Student: The target is the mitochondrial ATP synthase gamma subunit of Arabidopsis thaliana: ISTQVVRNRMKSVKNIQKITKAMKMVAASKLRAVQGRAENSRGLWQPFTALLGDNPSIDVKKSVVVTLSSDKGLCGGINSTVVKVSRALYKLNAGPEKEVQFVIVGEKAKAIMFRDSKNDIVLSVTELNKNPLNYAQVSVLADDILKNVEFDALRIVYNKFHSVVAFLPTVSTVLSPEIIEKESEIGGKLGELDSYEIEGGETKGEILQNLAEFQFSCVMFNAVLENACSEMGARMSAMDSSSRNAGEMLDRLTLTYNRTRQASITTELIEIISGASALEAAK

The starting nanobody, numbered sequentially, is: EVQLVESGGGVVQPGRSLRLSCAASGFTFSDYAMHWVRQAPGKGLEWIGNIYYSGSTFYNPSLKSLVTISRDDSTNTLYLQMNSLRAEDTAIYYCARLPKYYSWSGYRLSFDYWGKGTLVTVSS

Predicted structure:
């Protein structure tokens, strides 16, 4: 192996190391920009979820799984994880007289699920994170989903951000107003809603519809932010690993280069004296 | 080619009923939620309601008691039944379809196909 071949390979590995370090820093910057917003959005909606329910085990006729994924790769296992959970939910909720459908957000889950779940996909949206997200924009997406998708329970699957090295696959459930009303008749926390009298022109049904729509918008907003954080954290980790691996390869190539160069000098001296064949450096 | 053709419009007296039809072709009608939208003279578009691929419906709350949407997947036809018509229901009525697969624009999703409309005039 010539010293020129080793040197050229060292150049390529050094360039890869430089690129992966830059990609890590971009992901770190994006994570810092969104992390506080994701964390702050967690607590705002808990009282509504506690009142309206997010029971993933509730038995309903029509479940819709909203799978949140990224549009870009190089983010570890965040996309394969939400697909795996979404398929598990399908198996748990499908059956005679029960229907499960998917709403897919993001290119990566779409690509994976399109091959074997195409007939169960009722809506697919890509490029959600192309621009910075705010509540108004996510609430418009939530409204578009509600206009196109019929459900008894929506199950939003996303990766909740824990740290740059950890994310938690999470399912949040939003129930239709019809299911919420049934659960309130059975008793539990929703029964407390029946004990309140509401003055004015609004009915209980209109109030439940408005609350369910608001709950869905809020849960979607948090889920989108959480998944964006997890994507950036996973990308940081993947780029850090790739950069360290490139650095280790560069170190090994440097050693090979030095050995090859030493062997070439030795071989040139032997050839001058004896005309013998070149000796190659050990690998 | 996707086509949506509305029919059944015309002049009708206040208090009467009218049924509009929308003939669909060029796509798998049974896979889509379908929508009705109207535009009164000089006004913006008003969403009336939809019917899901299962046959379930969801209506604009202000119109819920006045309209019924139905579909017949065997004939690829969407229907709008309107009752107790009033002068303010005078409008061009459109049937429309939303895409199933799209890139999000930051704005409310636009209908990707709709018909030319059918005029309903409610006058005494």
């Amino acid at each position: 192996i010539s010293t020129q071949v080793v040197r050229n390979r060292m150049k390529s590995v050094k360039n890869i190391q430089k690129i992966t370090k830059a990609m890590k820093m971009v992901a770190a910057s994006k994570l810092r920009a969104v992390q506080g917003r994701a964390e702050n959005s967690r607590g705002l909606w808990q009282p509504f979820t506690a009142l309206l329910g997010d029971n993933p085990s509730i038995d309903v006729k029509k479940s819709v799984v909203v799978t949140l994924s990224s549009d870009k790769g190089l983010c570890g296992g965040i996309n394969s994880t939400v697909v795996k959970v979404s398929r598990a939910l399908y198996k748990l909720n499908a059956g005679p007289e029960k229907e499960v459908q998917f709403v897919i957000v993001g290119e990566k889950a779409k690509a994976i699920m399109f091959r074997d779940s195409k007939n169960d996909i009722v809506l697919s949206v890509t490029e959600l994170n192309k621009n910075p997200l705010n509540y108004a924009q996510v609430s418009v997406l939530a409204d578009d989903i509600l206009k196109n998708v019929e459900f008894d329970a929506l199950r939003i699957v996303y990766n909740k951000f824990h740290s740059v090295v950890a994310f938690l696959p999470t399912v949040s459930t939003v129930l239709s107003p019809e299911i919420i009303e049934k659960e309130s008749e059975i008793g539990g926390k929703l029964g407390e809603l029946d004990s309140y009298e509401i003055e004015g022109g609004e009915t209980k049904g209109e109030i439940l519809q408005n609350l369910a729509e608001f709950q869905f918008s809020c849960v979607m907003f948090n889920a989108v932010l959480e998944n964006a954080c997890s994507e950036m954290g996973a990308r940081m980790s993947a780029m850090d690993s790739s950069s360290r691996n490139a650095g280790e390869m560069l170190d090994r190539l440097t050693l090979t280069y030095n050995r090859t160069r030493q062997a070439s000098i030795t071989t040139e001296l032997i050839e001058i004296i004896s005309g013998a064949s070149a000796l190659e450096a050990a690998k | 080619e996707v086509q949506l053709v509305e029919s059944g419009g015309g002049v009708v007296q206040p208090g009467r009923s009218l049924r509009l039809s929308c003939a669909a072709s060029g796509f798998t009608f049974s896979d889509y939620a379908m929508h009705w939208v109207r535009q009164a003279p000089g006004k913006g578009l008003e969403w009336i309601g939809n019917i899901y691929y299962s046959g379930s419906t969801f209506y604009n709350p202000s119109l819920k008691s006045l309209v019924t949407i139905s579909r017949d997947d065997s004939t690829n036809t969407l229907y709008l039944q309107m009752n107790s018509l009033r002068a303010e229901d005078t409008a061009i009525y459109y049937c429309a379809r939303l895409p199933k697969y799209y890139s999000w624009s930051g704005y409310r999703l636009s209908f990707d196909y709709w018909g030319k409309g059918t005029l309903v005039t409610v006058s005494s």

Tutor: All structures and binding effects here are computed, not measured.

Student: The first nanobody mutant has D to S at position 31, S to T at 103 and Y to T at 107. D31 has no steady partner, S103 hydrogen-bonds to target T126, and Y107 grazes target V140 and D144. Does this improve binding, or is it a liability?

Tutor: It's probably a liability, by prediction, so the start remains our template. T103 only brushes target S124 and T126, and the lost hydrogen bond may contribute.

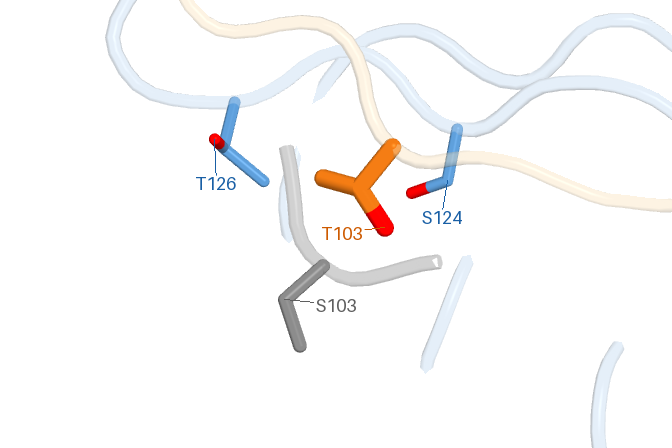
S to T at position 103 (old side chain gray, new orange), with target S124 and T126 in blue. The close-ups each come from a single predicted structure, whose polar contacts are dashed; some don't hold up in repeat predictions, and the text doesn't count them.

Student: Do A to W at position 33 and Y to T at 107 weaken or strengthen binding? A33 lightly touches target N148.

Tutor: They weaken predicted binding. No reliable pose emerges; tryptophan may be too bulky beside N148.

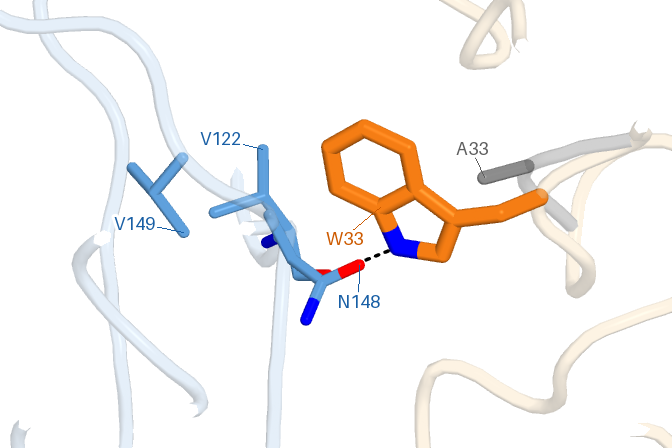
A to W at position 33, overlaid near target V122, N148 and V149.

Student: In which direction do Y to K at position 107 and S to E at 110 push binding? S110 has no lasting contact.

Tutor: Probably downward, in the model. Neither new residue engages the target, so the contacts explain little.

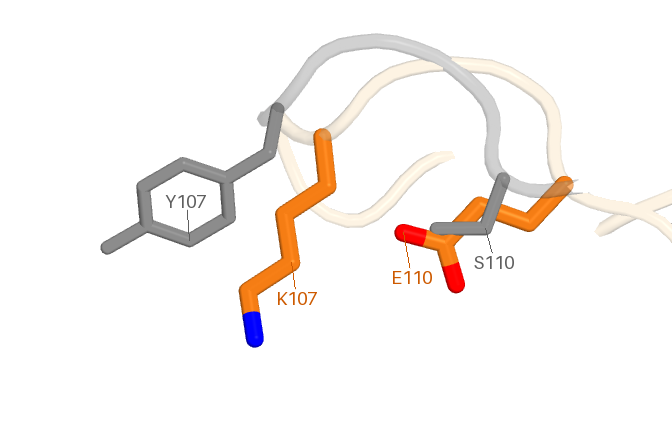
Y to K at position 107 and S to E at 110, with no target residue nearby.

Student: Binder L98 rests against target N148. Does L to F at position 98 help or hurt?

Tutor: It improves predicted binding and becomes the template. F98 reaches target L123 and D144 as well as N148. Binder H35 and W47 now meet target K147, and H35 hydrogen-bonds to N148. The ring likely fills space that leucine leaves open, seating its neighbors better.

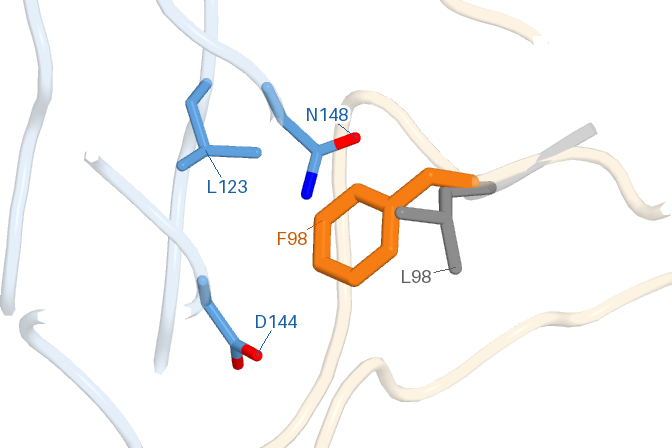
L to F at position 98, with target L123, D144 and N148.

Student: Next come F to G at position 98, S to L at 103, R to M at 108 and L to R at 109. R108 touches target V140 and salt-bridges D143; L109 touches target K147 and bonds to D144 through its backbone. Weaker or stronger?

Tutor: Far weaker, as computed, with no dependable pose. Losing the ring and several polar contacts together may be responsible.

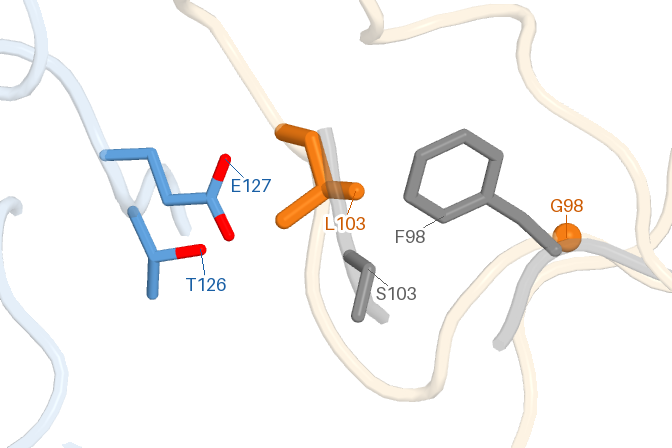
F to G at position 98 and S to L at 103, overlaid near target T126 and E127.

Student: Take Y to T at position 52, S to N at 54, F to V at 58, S to Y at 103 and R to T at 108. Y52 lies along target residues 146 to 150, S54 hydrogen-bonds to target E150, and F58 touches target K147 and Q209. Which way does binding move?

Tutor: Nowhere much, by prediction, and the template stays. T52 and N54 bond to target E150, V58 keeps target K147, Y103 meets target E127, and T108 bonds to target D143 and D144. New polar contacts may offset lost packing, including that against target V122.

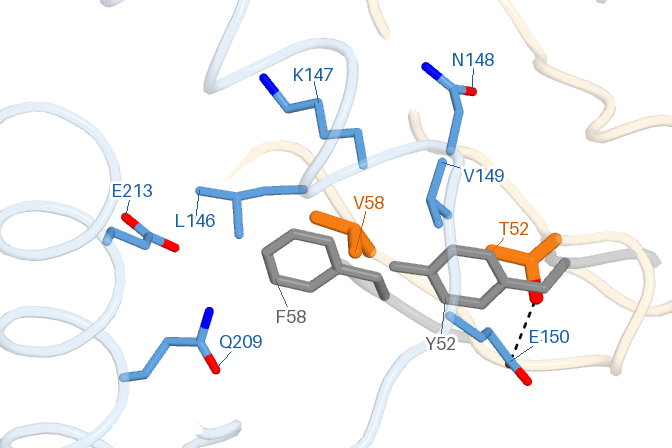
Y to T at position 52 and F to V at 58, with target L146 through E150, Q209 and E213.

Student: Are F to L at position 98, S to P at 105 and Y to T at 107 an improvement or a liability? S105 has no steady partner, and Y107 skims target V140.

Tutor: A large predicted liability, without a trustworthy pose. The ring is gone, and proline may distort the CDR3 loop.

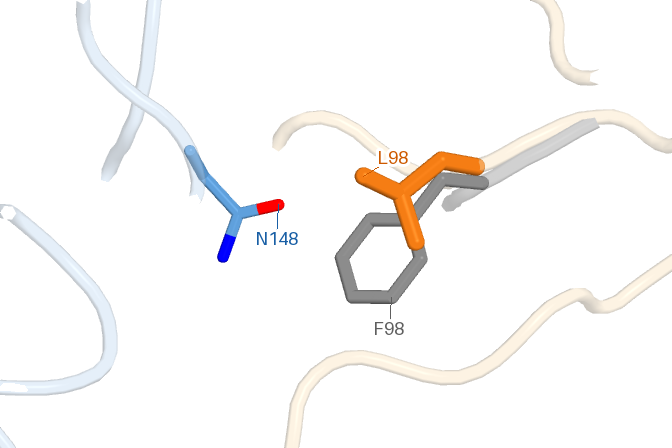
F to L at position 98, overlaid beside target N148.

Student: Do S to K at position 54, F to L at 98 and Y to T at 107 weaken or strengthen binding? That serine bonds to target E150.

Tutor: They greatly weaken modelled binding. K54 pairs with target E99 instead, L98 scarcely reaches target N148, and binder H35 loses target K147 and N148. This fits the idea that the ring supports its neighbors.

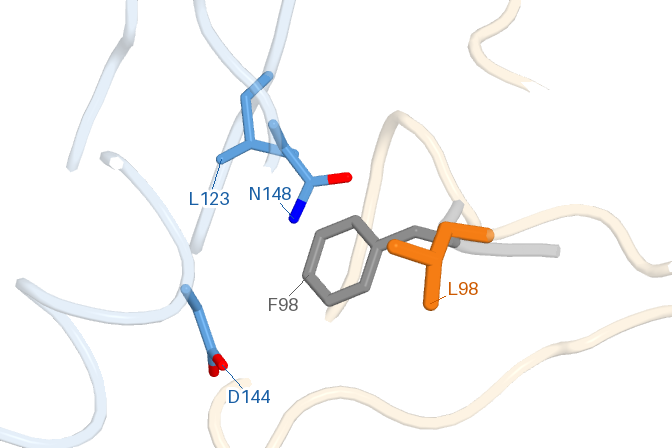
F to L at position 98, with target L123, D144 and N148.

Student: Where do F to L at position 98, S to G at 105 and Y to S at 107 push binding? Of these, only F98 sits firmly against the target.

Tutor: Sharply downward, in the prediction. No pose is reliable, though losing phenylalanine is again a likely contributor.

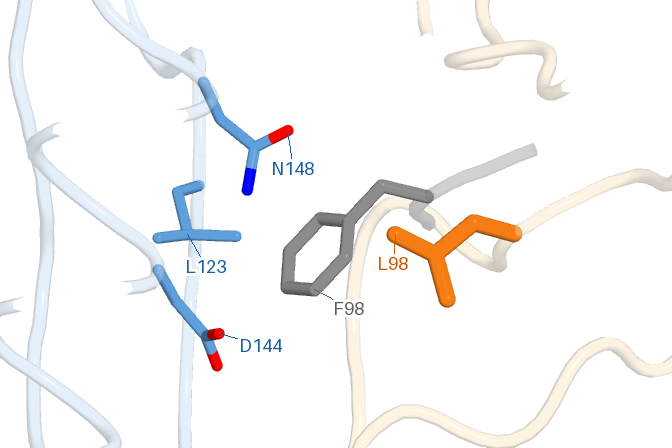
F to L at position 98, near target L123, D144 and N148.

Student: Consider A to S at position 33, S to R at 56, R to K at 97, Y to T at 107 and L to E at 109. A33 now rests on target N148, S56 hydrogen-bonds to target E150, and R97 has no stable contact. Improvement or liability?

Tutor: A slight predicted improvement, so all five enter the template. R56 salt-bridges target E150, S33 only grazes target N148, and E109 loses leucine's contacts. No single substitution can take the credit, but T107 is evidently tolerable here.

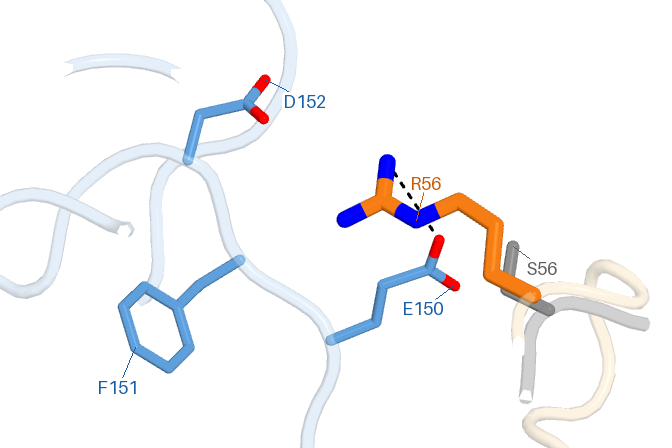
S to R at position 56, with target E150, F151 and D152.

Student: Do S to T at position 33, beside target N148, and Y to V at 113, which has no steady contact, weaken or strengthen binding?

Tutor: Neither; predicted binding is steady, and the template stands. T33 nestles against N148 and hydrogen-bonds to its backbone. Losses elsewhere, such as binder W104 leaving target L141, may cancel that gain.

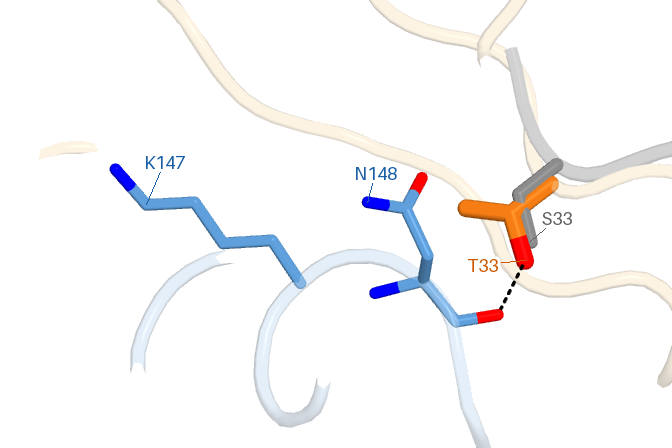
S to T at position 33, with target K147 and N148.

Student: In which direction do S to T at position 33, Y to H at 53 and K to R at 97 push binding? Y53 hydrogen-bonds to target K62 and Q101.

Tutor: It stays about level in the model, so none is kept. T33 again bonds to target N148 while H53 only brushes tyrosine's partners, possibly an even trade.

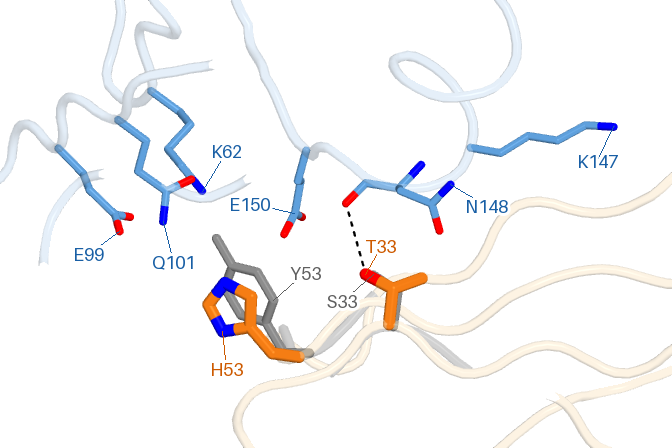
Y to H at position 53 and S to T at 33, with target residues including K62, Q101 and N148.

Student: Does Y to H at position 53 alone help or hurt?

Tutor: Neither; it's predicted to be neutral, and the template keeps tyrosine. Both hydrogen bonds vanish, suggesting they contribute little.

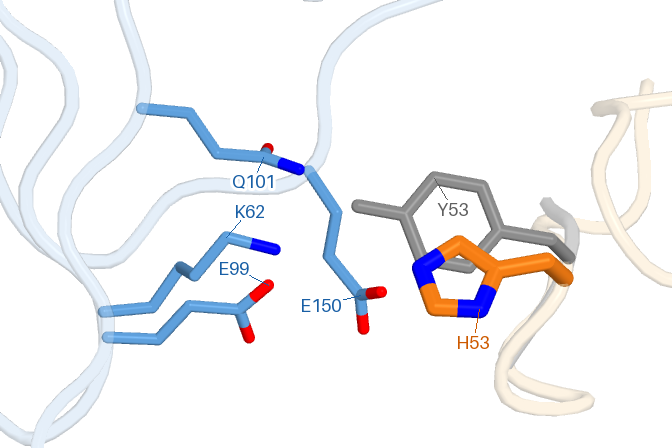
Y to H at position 53, with target K62, E99, Q101 and E150.

Student: What about S to T at position 33, R to S at 56 and Y to V at 113? R56 holds the salt bridge to target E150. Weaker or stronger?

Tutor: Slightly stronger, as computed, making this the template. T33 bonds to the backbone of target N148, and S56 to target E150. The other two substitutions were neutral together, so serine seems to tip the balance. Perhaps its short side chain is easier to accommodate than arginine's.

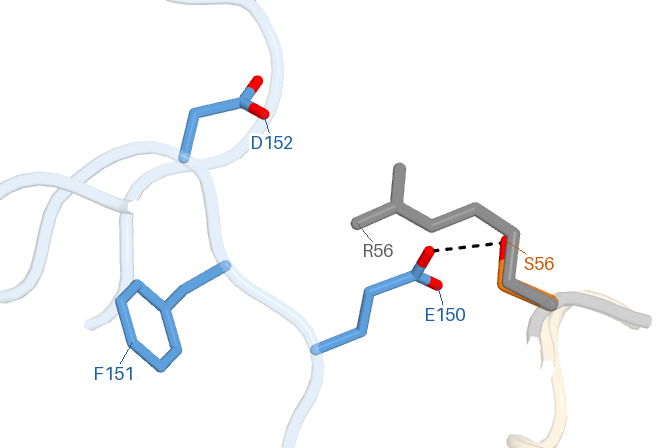
R to S at position 56, with target E150, F151 and D152.

Student: Which way do T to Q at position 33, K to R at 97 and E to L at 109 push binding? Only T33 has a steady partner, target N148.

Tutor: Steeply downward, by prediction. L109 contacts target D144, but Q33 hardly reaches N148, and binder H35 and W47 lose their hold on that patch. The longer glutamine may unsettle it.

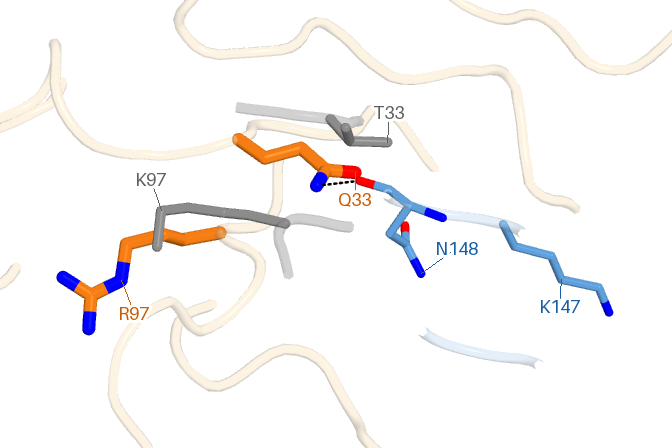
T to Q at position 33 and K to R at 97, with target K147 and N148.

Student: Which design is best overall?

Tutor: The current template, which differs from the start by T33, K97, F98, T107, E109 and V113: EVQLVESGGGVVQPGRSLRLSCAASGFTFSDYTMHWVRQAPGKGLEWIGNIYYSGSTFYNPSLKSLVTISRDDSTNTLYLQMNSLRAEDTAIYYCAKFPKYYSWSGTRESFDVWGKGTLVTVSS

It is predicted to bind far better than the start, with moderate confidence in the interface.

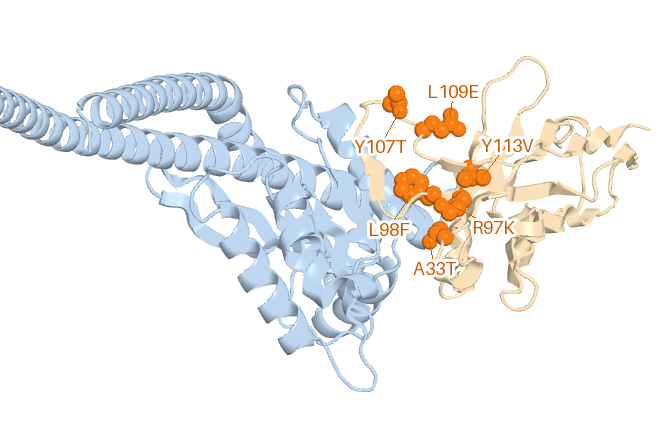
The final complex, with the target pale blue, the binder pale orange and changed side chains as orange spheres.

Student: What does this target want from a binder?

Tutor: The predictions most clearly favor phenylalanine at binder position 98, against target L123, D144 and N148. Nearby, they favor a small residue such as threonine at 33, with binder H35, W47, N50 and Y52 gathered around target K147 and N148. Short hydrogen-bond donors at 54 and 56 suit target E150.

Binder residues 100 to 104 pair backbones with the target strand at S124 and T126, while W104 covers a largely hydrophobic patch including target V125, L128 and L141. Of that stretch only 103 is varied, so its importance is inferred from structure.

The predictions disfavor mutants with leucine or glycine at 98 or long, bulky residues at 33, and an added salt bridge is no guarantee of a gain.